A binder for the ester cyclase from Pseudomonadota faced a mixed chemical surface. The site combined helices and loops, with small alanines and larger aliphatic side chains lying among hydroxyl, amide and charged groups. The problem was to cover the nonpolar patches without stranding polar atoms away from both water and a hydrogen-bonding partner.

Target sequence: MNSNDPKAVVERFNYEVIRDGNRACFEALMAPDFVNWSAPNEASRGAEAMWATFASVLRPAIADMEIHIHEQLCDGDKVTTRKSITGKHVGPLLGVDATGDDISIDVIDIVRIRDGQYVEHWGVNTLAAVVARLRERAVQPK

Starting minibinder, 80 residues: MNPSDPKDPEERKERILELAEEFIEEIMEEAAKVLSEDQQKELKGNLYAVMYLYSQFPDVTKDELRRILRKTFREFLREQ

Modelled complex:
């Protein structure tokens, strides 16, 4: 059970799941009753919508993806992570066709861990601002 | 003239949910005619992931939301 350290669980999720797309790791790290409270409704709060966020929306759009964990704070069963997701914009991202520009998405999230698994997630990020900037460049190329 | 009213975060979420759910239902009815059950499940996941991410955008319009969900469907079909 040494790998059940909450910080280690979140680090594995970020590198193996978010960056690398490891489905087996995702299945191992997600509790069957997981809830993403940042999502707006029941249909989008489950584990599969979170997987699709990374696998179908972000990773196809971002080449050379890297995760930069700037700090993590752990209090009991909750881990707060401040991180950046970086790469190049090489595919469609929320309606904006590839621009070739560098992307940096800043994220702060909190995950509750139970028995080495994600059970709840809250987060904020800068994705909307990043997409808005990319959209401006796509409409007004210079 | 109250673009910064923080007292309506639930109303905004509810509006986004209604609009997105309507568009997703329309897409899934169309998808059922040409996609397998497994493909429909994957598409639905992608559409809800888009809805989740886009629900965080303060300036989304009905037309823009419809456009991005339909583009998601078109790109999904192309990859099949």

All structures and binding effects were computed, and none was measured. Each mutant was built from the best sequence so far, called the working design, and compared with it. Residues belong to the binder unless assigned to the target.

## Mutant 1: E21L/Y52R

E21L/Y52R was predicted to be very harmful. E21, on helix 1, had hydrogen-bonded to target N41, while Y52, on helix 2, had rested against target loop residues S38, A39 and P40. Leucine could not supply that bond, and arginine replaced a packing ring with a charge. Either might have mattered, but no reliable complex emerged.

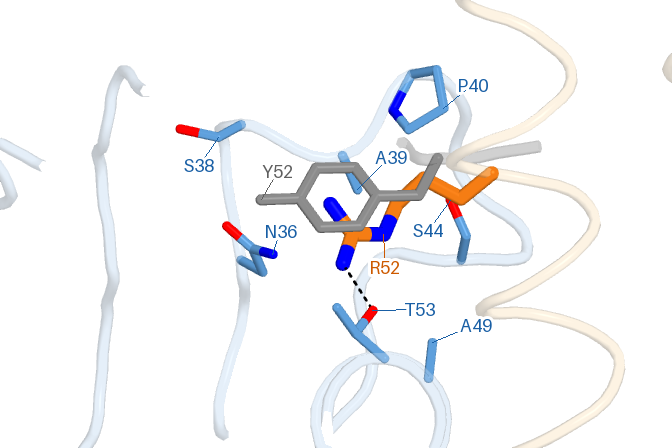
Y52R near target S38, A39 and P40, with the old side chain gray, the new one orange and target residues blue. In every panel, a dashed line is a polar contact in that particular model; the discussion ignores those that don't recur across predictions.

## Mutant 2: L17H/L53F

L17H/L53F was computed to be strongly unfavorable. L17, on helix 1, had touched target P40, and L53, on helix 2, had nestled among target T53, V57, L94 and L127. The mutant could not be placed with confidence. Histidine may have been too polar for the proline contact, or phenylalanine too bulky for the leucine's niche.

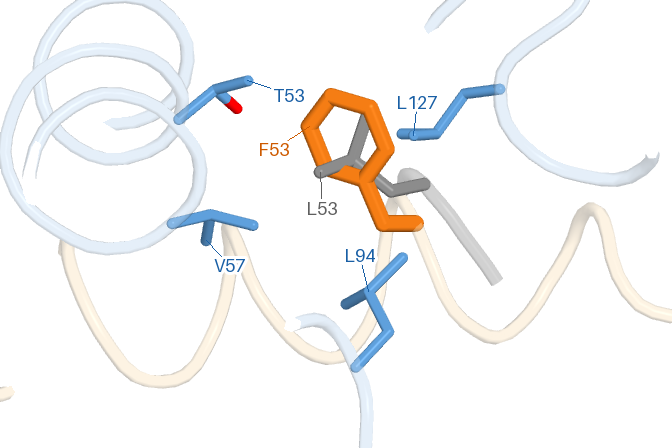
L53F among target T53, V57, L94 and L127.

## Mutant 3: Y52N/F57L

Y52N/F57L was predicted to stabilize the complex greatly and became the working design. N52 gave up target S38 but kept A39 and P40, and the loop residue L57 met target L94, A128 and V131 as phenylalanine had. Elsewhere, K41 gained a salt bridge to target E48 and Y54 a hydrogen bond to the target G95 backbone, although L53 lost target L127. The smaller side chains perhaps let the binder settle better, but their contributions could not be separated.

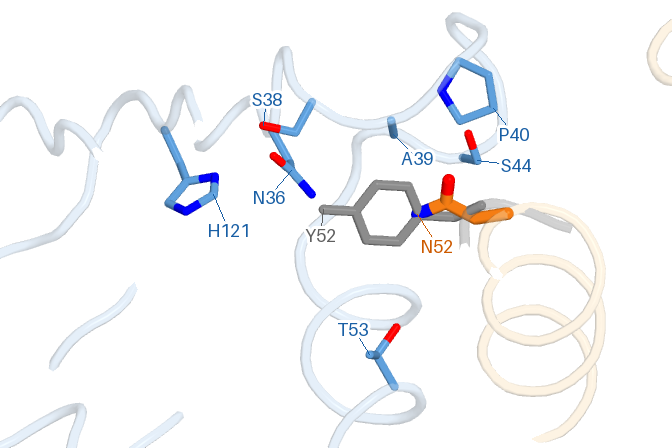
Y52N beside target S38, A39, P40 and S44.

## Mutant 4: Y54I/L57V

Y54I/L57V was predicted to be harmful. I54, on helix 2, still touched target L94 but had no hydroxyl for the G95 backbone. The shorter V57 kept target A128 and V131 while losing L94, and the K41 salt bridge also disappeared. New contacts, including a salt bridge from E64 to target R135, apparently did not compensate.

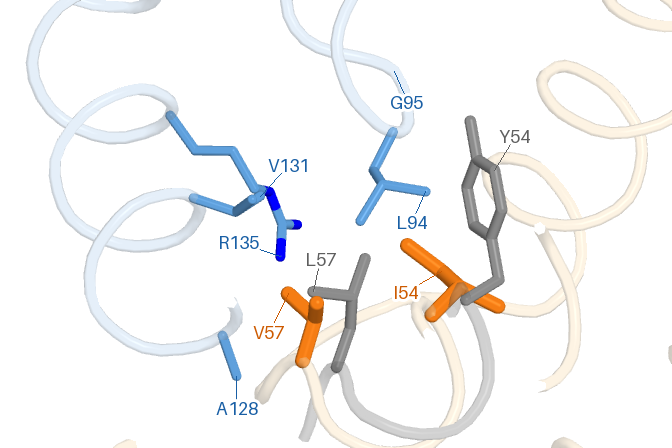
Y54I/L57V with target L94, G95, A128 and V131.

## Mutant 5: N46L/A49M

A large destabilization was predicted for N46L/A49M. On helix 2, N46 had hydrogen-bonded to target S56, and A49 had fitted against target A52 and T53. The binder now adopted a different orientation, with L46 merely grazing target E71 and R82 and M49 finding no lasting partner. Loss of the amide or crowding at the alanine's position could have displaced the helix.

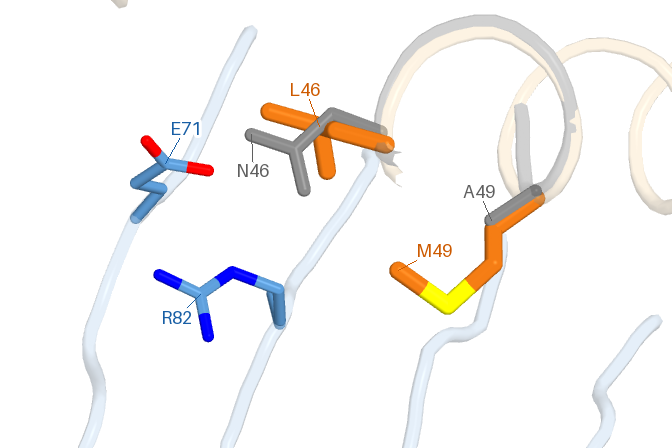
N46L/A49M with target E71 and R82, the old binder overlaid on the new pose.

## Mutant 6: Y48L/M51Q

Y48L/M51Q, also on helix 2, was computed to be highly unfavorable. Y48 had covered target A43 and S44, whereas M51 had only skimmed the same loop. Neither replacement held a contact, and the binder shifted, parting N52 from target A39 and L57 from target L94. The missing aromatic face was a plausible cause, though it was not tested alone.

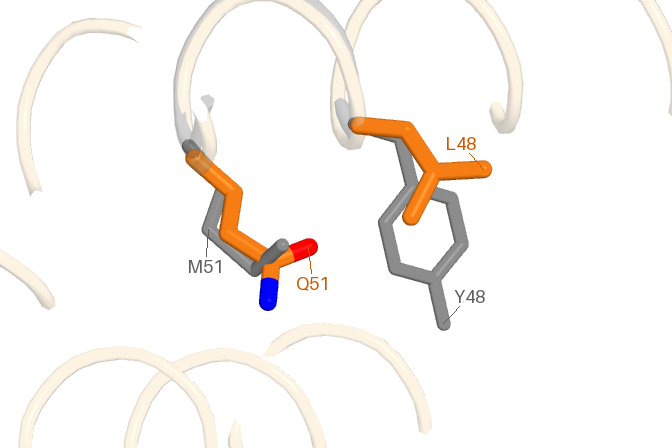
Y48L/M51Q, with the old binder overlaid on the new pose.

## Mutant 7: A49R/M51S

A49R/M51S was predicted to destabilize the complex severely, and gave no dependable binding geometry. A long, charged arginine was probably hard to accommodate where a methyl group had met target A52 and T53. Serine also removed most of M51, which had lain at the fringe of target P40, N41 and S44.

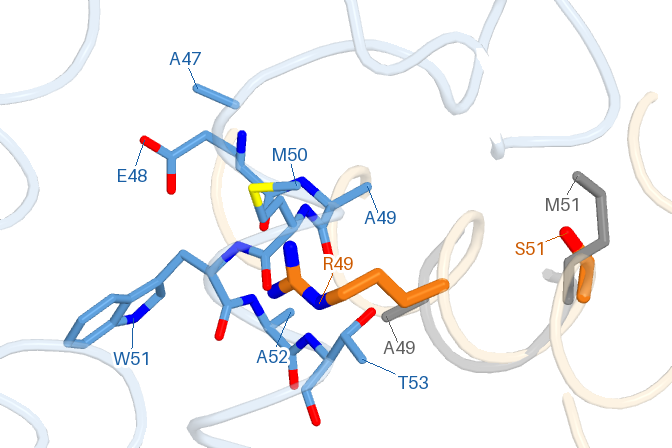
A49R/M51S overlaid on the earlier pose, near target A49, A52 and T53.

## Mutant 8: N52F/E75K

N52F/E75K was computed to be unfavorable. F52 added target S38 to the asparagine's contacts with A39 and P40, recreating the original tyrosine's pattern, while the salt bridge from K41 to target E48 was lost. Position 75, on helix 3, had no persistent contact before or after. This suggested that the target loop suited a compact amide better than a ring.

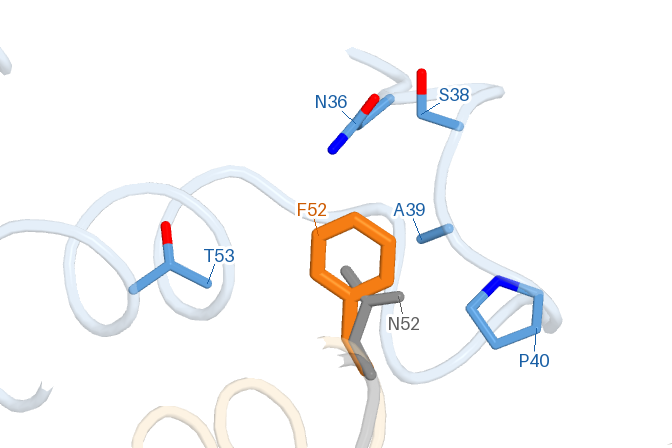
N52F beside target S38, A39 and P40.

## Mutant 9: N46K/T61E/R67D/Q80R

N46K/T61E/R67D/Q80R was predicted to be very harmful. Of these positions only 46 engaged the target, and lysine there lay against target A52 and S56 without the asparagine's hydrogen bond to S56. That loss offered the simplest explanation, although the distant charge changes could have contributed.

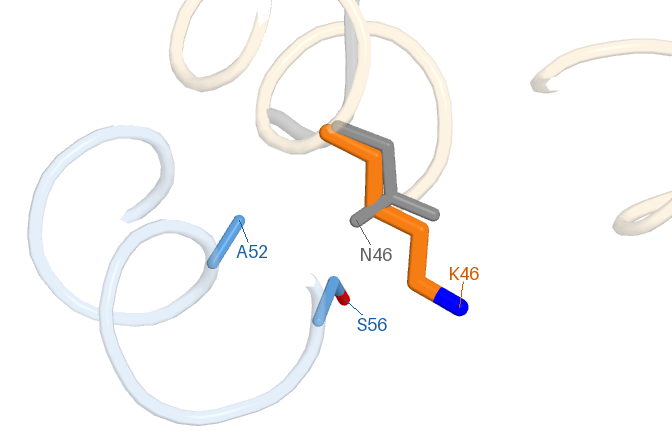
N46K next to target A52 and S56.

## Mutant 10: P6I/G45A/I68S/E75K

P6I/G45A/I68S/E75K was predicted to be helpful, and all four swaps entered the working design. G45 had hardly reached the target, whereas A45 packed against target E48; the other three positions made no lasting contact. L53 regained target L127, S55 met target P40 and Q56 hydrogen-bonded to target N125, while K41 lost its salt bridge. Alanine may have filled a small gap and stiffened helix 2, but its effect was not isolated.

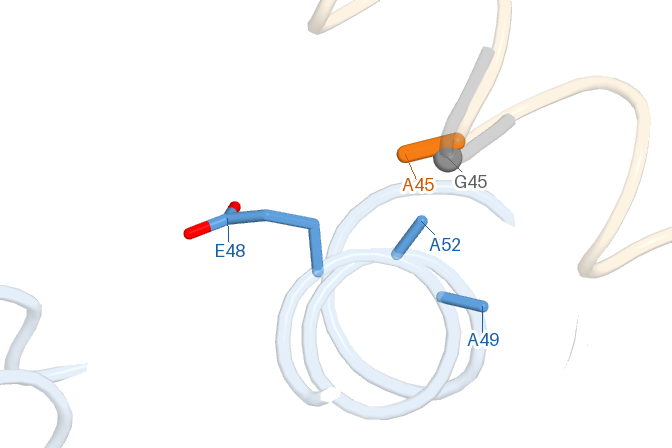
G45A facing target E48, A49 and A52.

## Mutant 11: E21T/A45R

E21T/A45R was predicted to destabilize the complex. T21 lost the glutamate's hydrogen bond to target N41. R45 touched target E48 as alanine had, but formed no salt bridge despite the opposite charges. Y48 also lost target S44, and Q56 its bond to target N125, so the extra bulk may have disturbed helix 2.

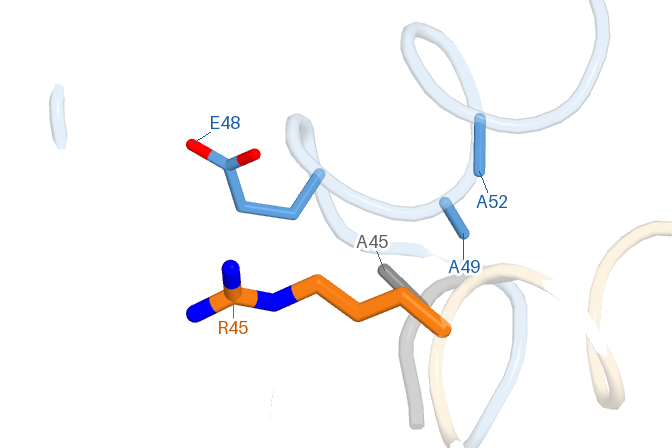
A45R facing target E48, A49 and A52.

## Mutant 12: A45I/A49K/L57R/E64Q

A45I/A49K/L57R/E64Q was computed to be strongly unfavorable. The swaps enlarged two interface alanines, put a charge where L57 had met target L94, A128 and V131, and neutralized E64, the helix 3 partner of target R135. Each was a possible liability, and without a trustworthy structure none could be singled out.

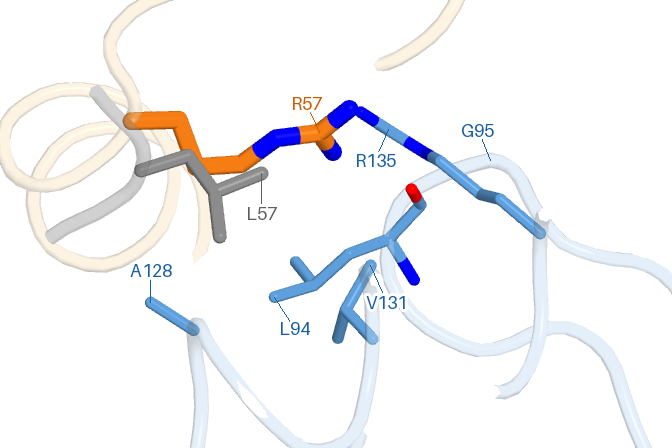
L57R overlaid on the earlier pose, near target L94, A128, V131 and R135.

## Mutant 13: L17M/E21R

A harmful effect was predicted for L17M/E21R. M17 did not keep the leucine's contact with target P40, nor R21 the glutamate's bond to target N41. Helix 2 contacts changed too, with A49 losing target T53 and L53 losing target L127. The long, flexible replacements seemed to hold helix 1 poorly against the target loop.

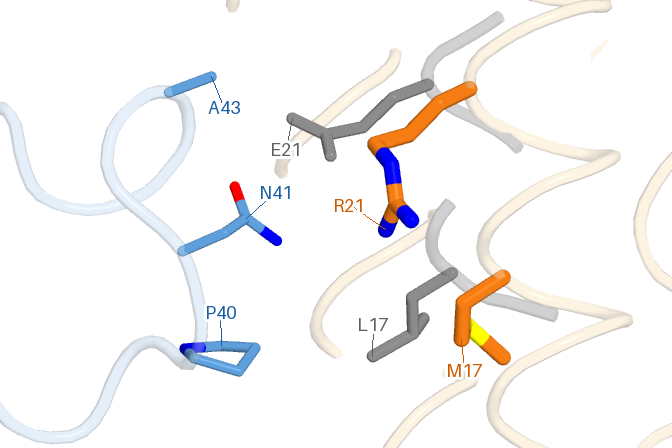
L17M/E21R near target P40, N41 and A43.

## Mutant 14: L17V/E21T

L17V/E21T was computed to be favorable and was carried forward. V17 kept target P40 and added N41, which T21 now only brushed. K13 also reached target P40, and Y54 gained a hydrogen bond to the target L94 backbone, although Q56 lost its bond to target N125. The E21 hydrogen bond thus appeared dispensable, perhaps because valine packing took its place. Since E21T had also featured in mutant 11, the accompanying swap evidently mattered.

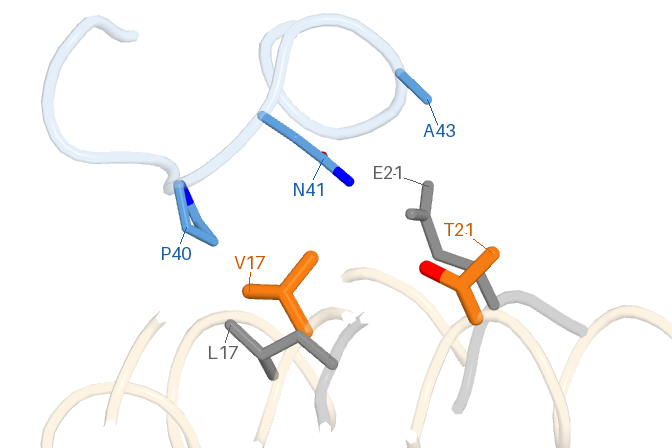
L17V/E21T near target P40, N41 and A43.

## Mutant 15: S55I/E64Q

S55I/E64Q was predicted to be harmless but no improvement, and was not retained. Isoleucine, like serine, scarcely met target P40, and Q64 lost the salt bridge to target R135. Hydrogen bonds formed from T21 to target N41 and from Q56 to target N125, while K13 and N52 lost packing around target P40. The gains and losses may have cancelled.

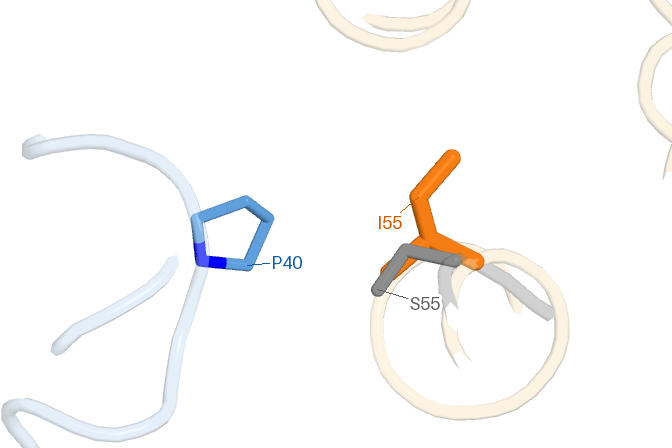
S55I beside target P40.

## Mutant 16: N46M/K75R

N46M/K75R was predicted to destabilize the complex greatly. M46 touched target S56 but lost the hydrogen bond. R75 bonded to the backbone of that serine, which lysine had only grazed. The new bond apparently could not substitute for the old, consistent with the earlier mutants that had removed N46.

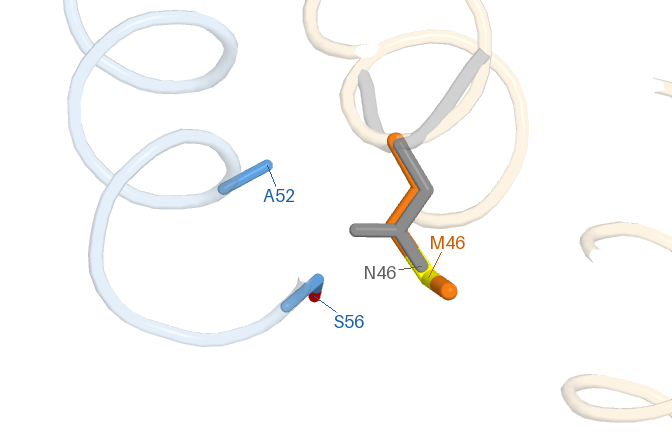
N46M next to target A52 and S56.

## Mutant 17: K13V/A49V/Y54L/E64V

K13V/A49V/Y54L/E64V was computed to be highly unfavorable. V13 lost target P40, and V49 kept target T53 but exchanged target A52 for target A49. L54 still touched target L94 without the tyrosine's backbone hydrogen bonds. D59 took over the salt bridge to target R135 from position 64, while V17 left target P40 and N41. The changes were too widespread to blame on one swap.

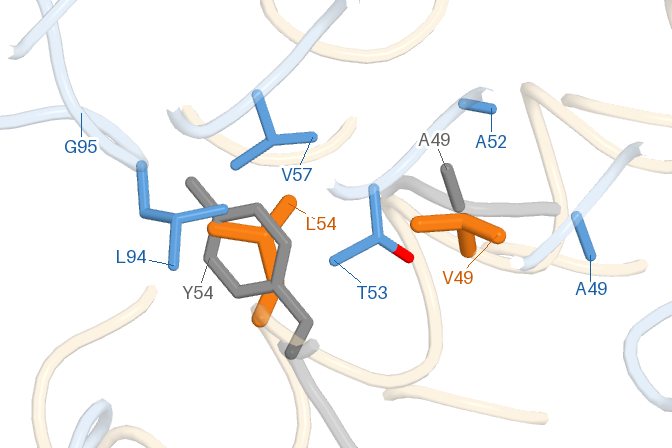
A49V/Y54L with target A49, A52, T53, L94 and G95.

## The resulting design and the site's preferences

Mutant 14 was the best overall. It carried P6I/L17V/E21T/G45A/Y52N/F57L/I68S/E75K and was computed to be far more favorable than the start.

Final sequence: MNPSDIKDPEERKERIVELATEFIEEIMEEAAKVLSEDQQKELKANLYAVMNLYSQLPDVTKDELRRSLRKTFRKFLREQ

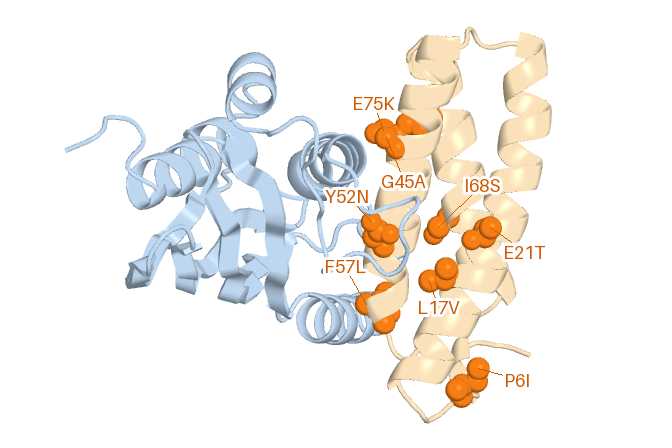
The whole final complex, with the target pale blue, the binder pale orange and side chains that differ from the start as orange spheres.

The predictions favored an interface carried by helix 2, although preferences at single positions remained inferences because swaps always came in groups. Alanine suited position 45, against target E48, and position 49, against target A52 and T53. Asparagine suited position 46, bonding to target S56, and position 52, which in the final model packed against target A39 and P40 and hydrogen-bonded to both the side chain and backbone of target S44. Tyrosine provided a broad face at 48 for target A43 and S44, and a hydroxyl at 54 for the target backbone at L94 and G95. Leucines at 53 and 57 covered the nonpolar patch around target L94. On helix 1, a compact V17, accompanied by K13, held the target loop at P40, whereas the E21 hydrogen bond and the salt bridge from E64 on helix 3 appeared optional.

The predictions disfavored mutants with anything larger than alanine at 45 or 49, with lysine or hydrophobic replacements for N46, or with aliphatic replacements for either tyrosine. They also argued against rings at 52 or 53, histidine or methionine at 17, valine at 57, and arginine at 21, 52 or 57. Overall, they favored small side chains where the helices met, leucine on the hydrophobic patch, and neutral hydrogen-bonding groups facing the target's serines and exposed backbone.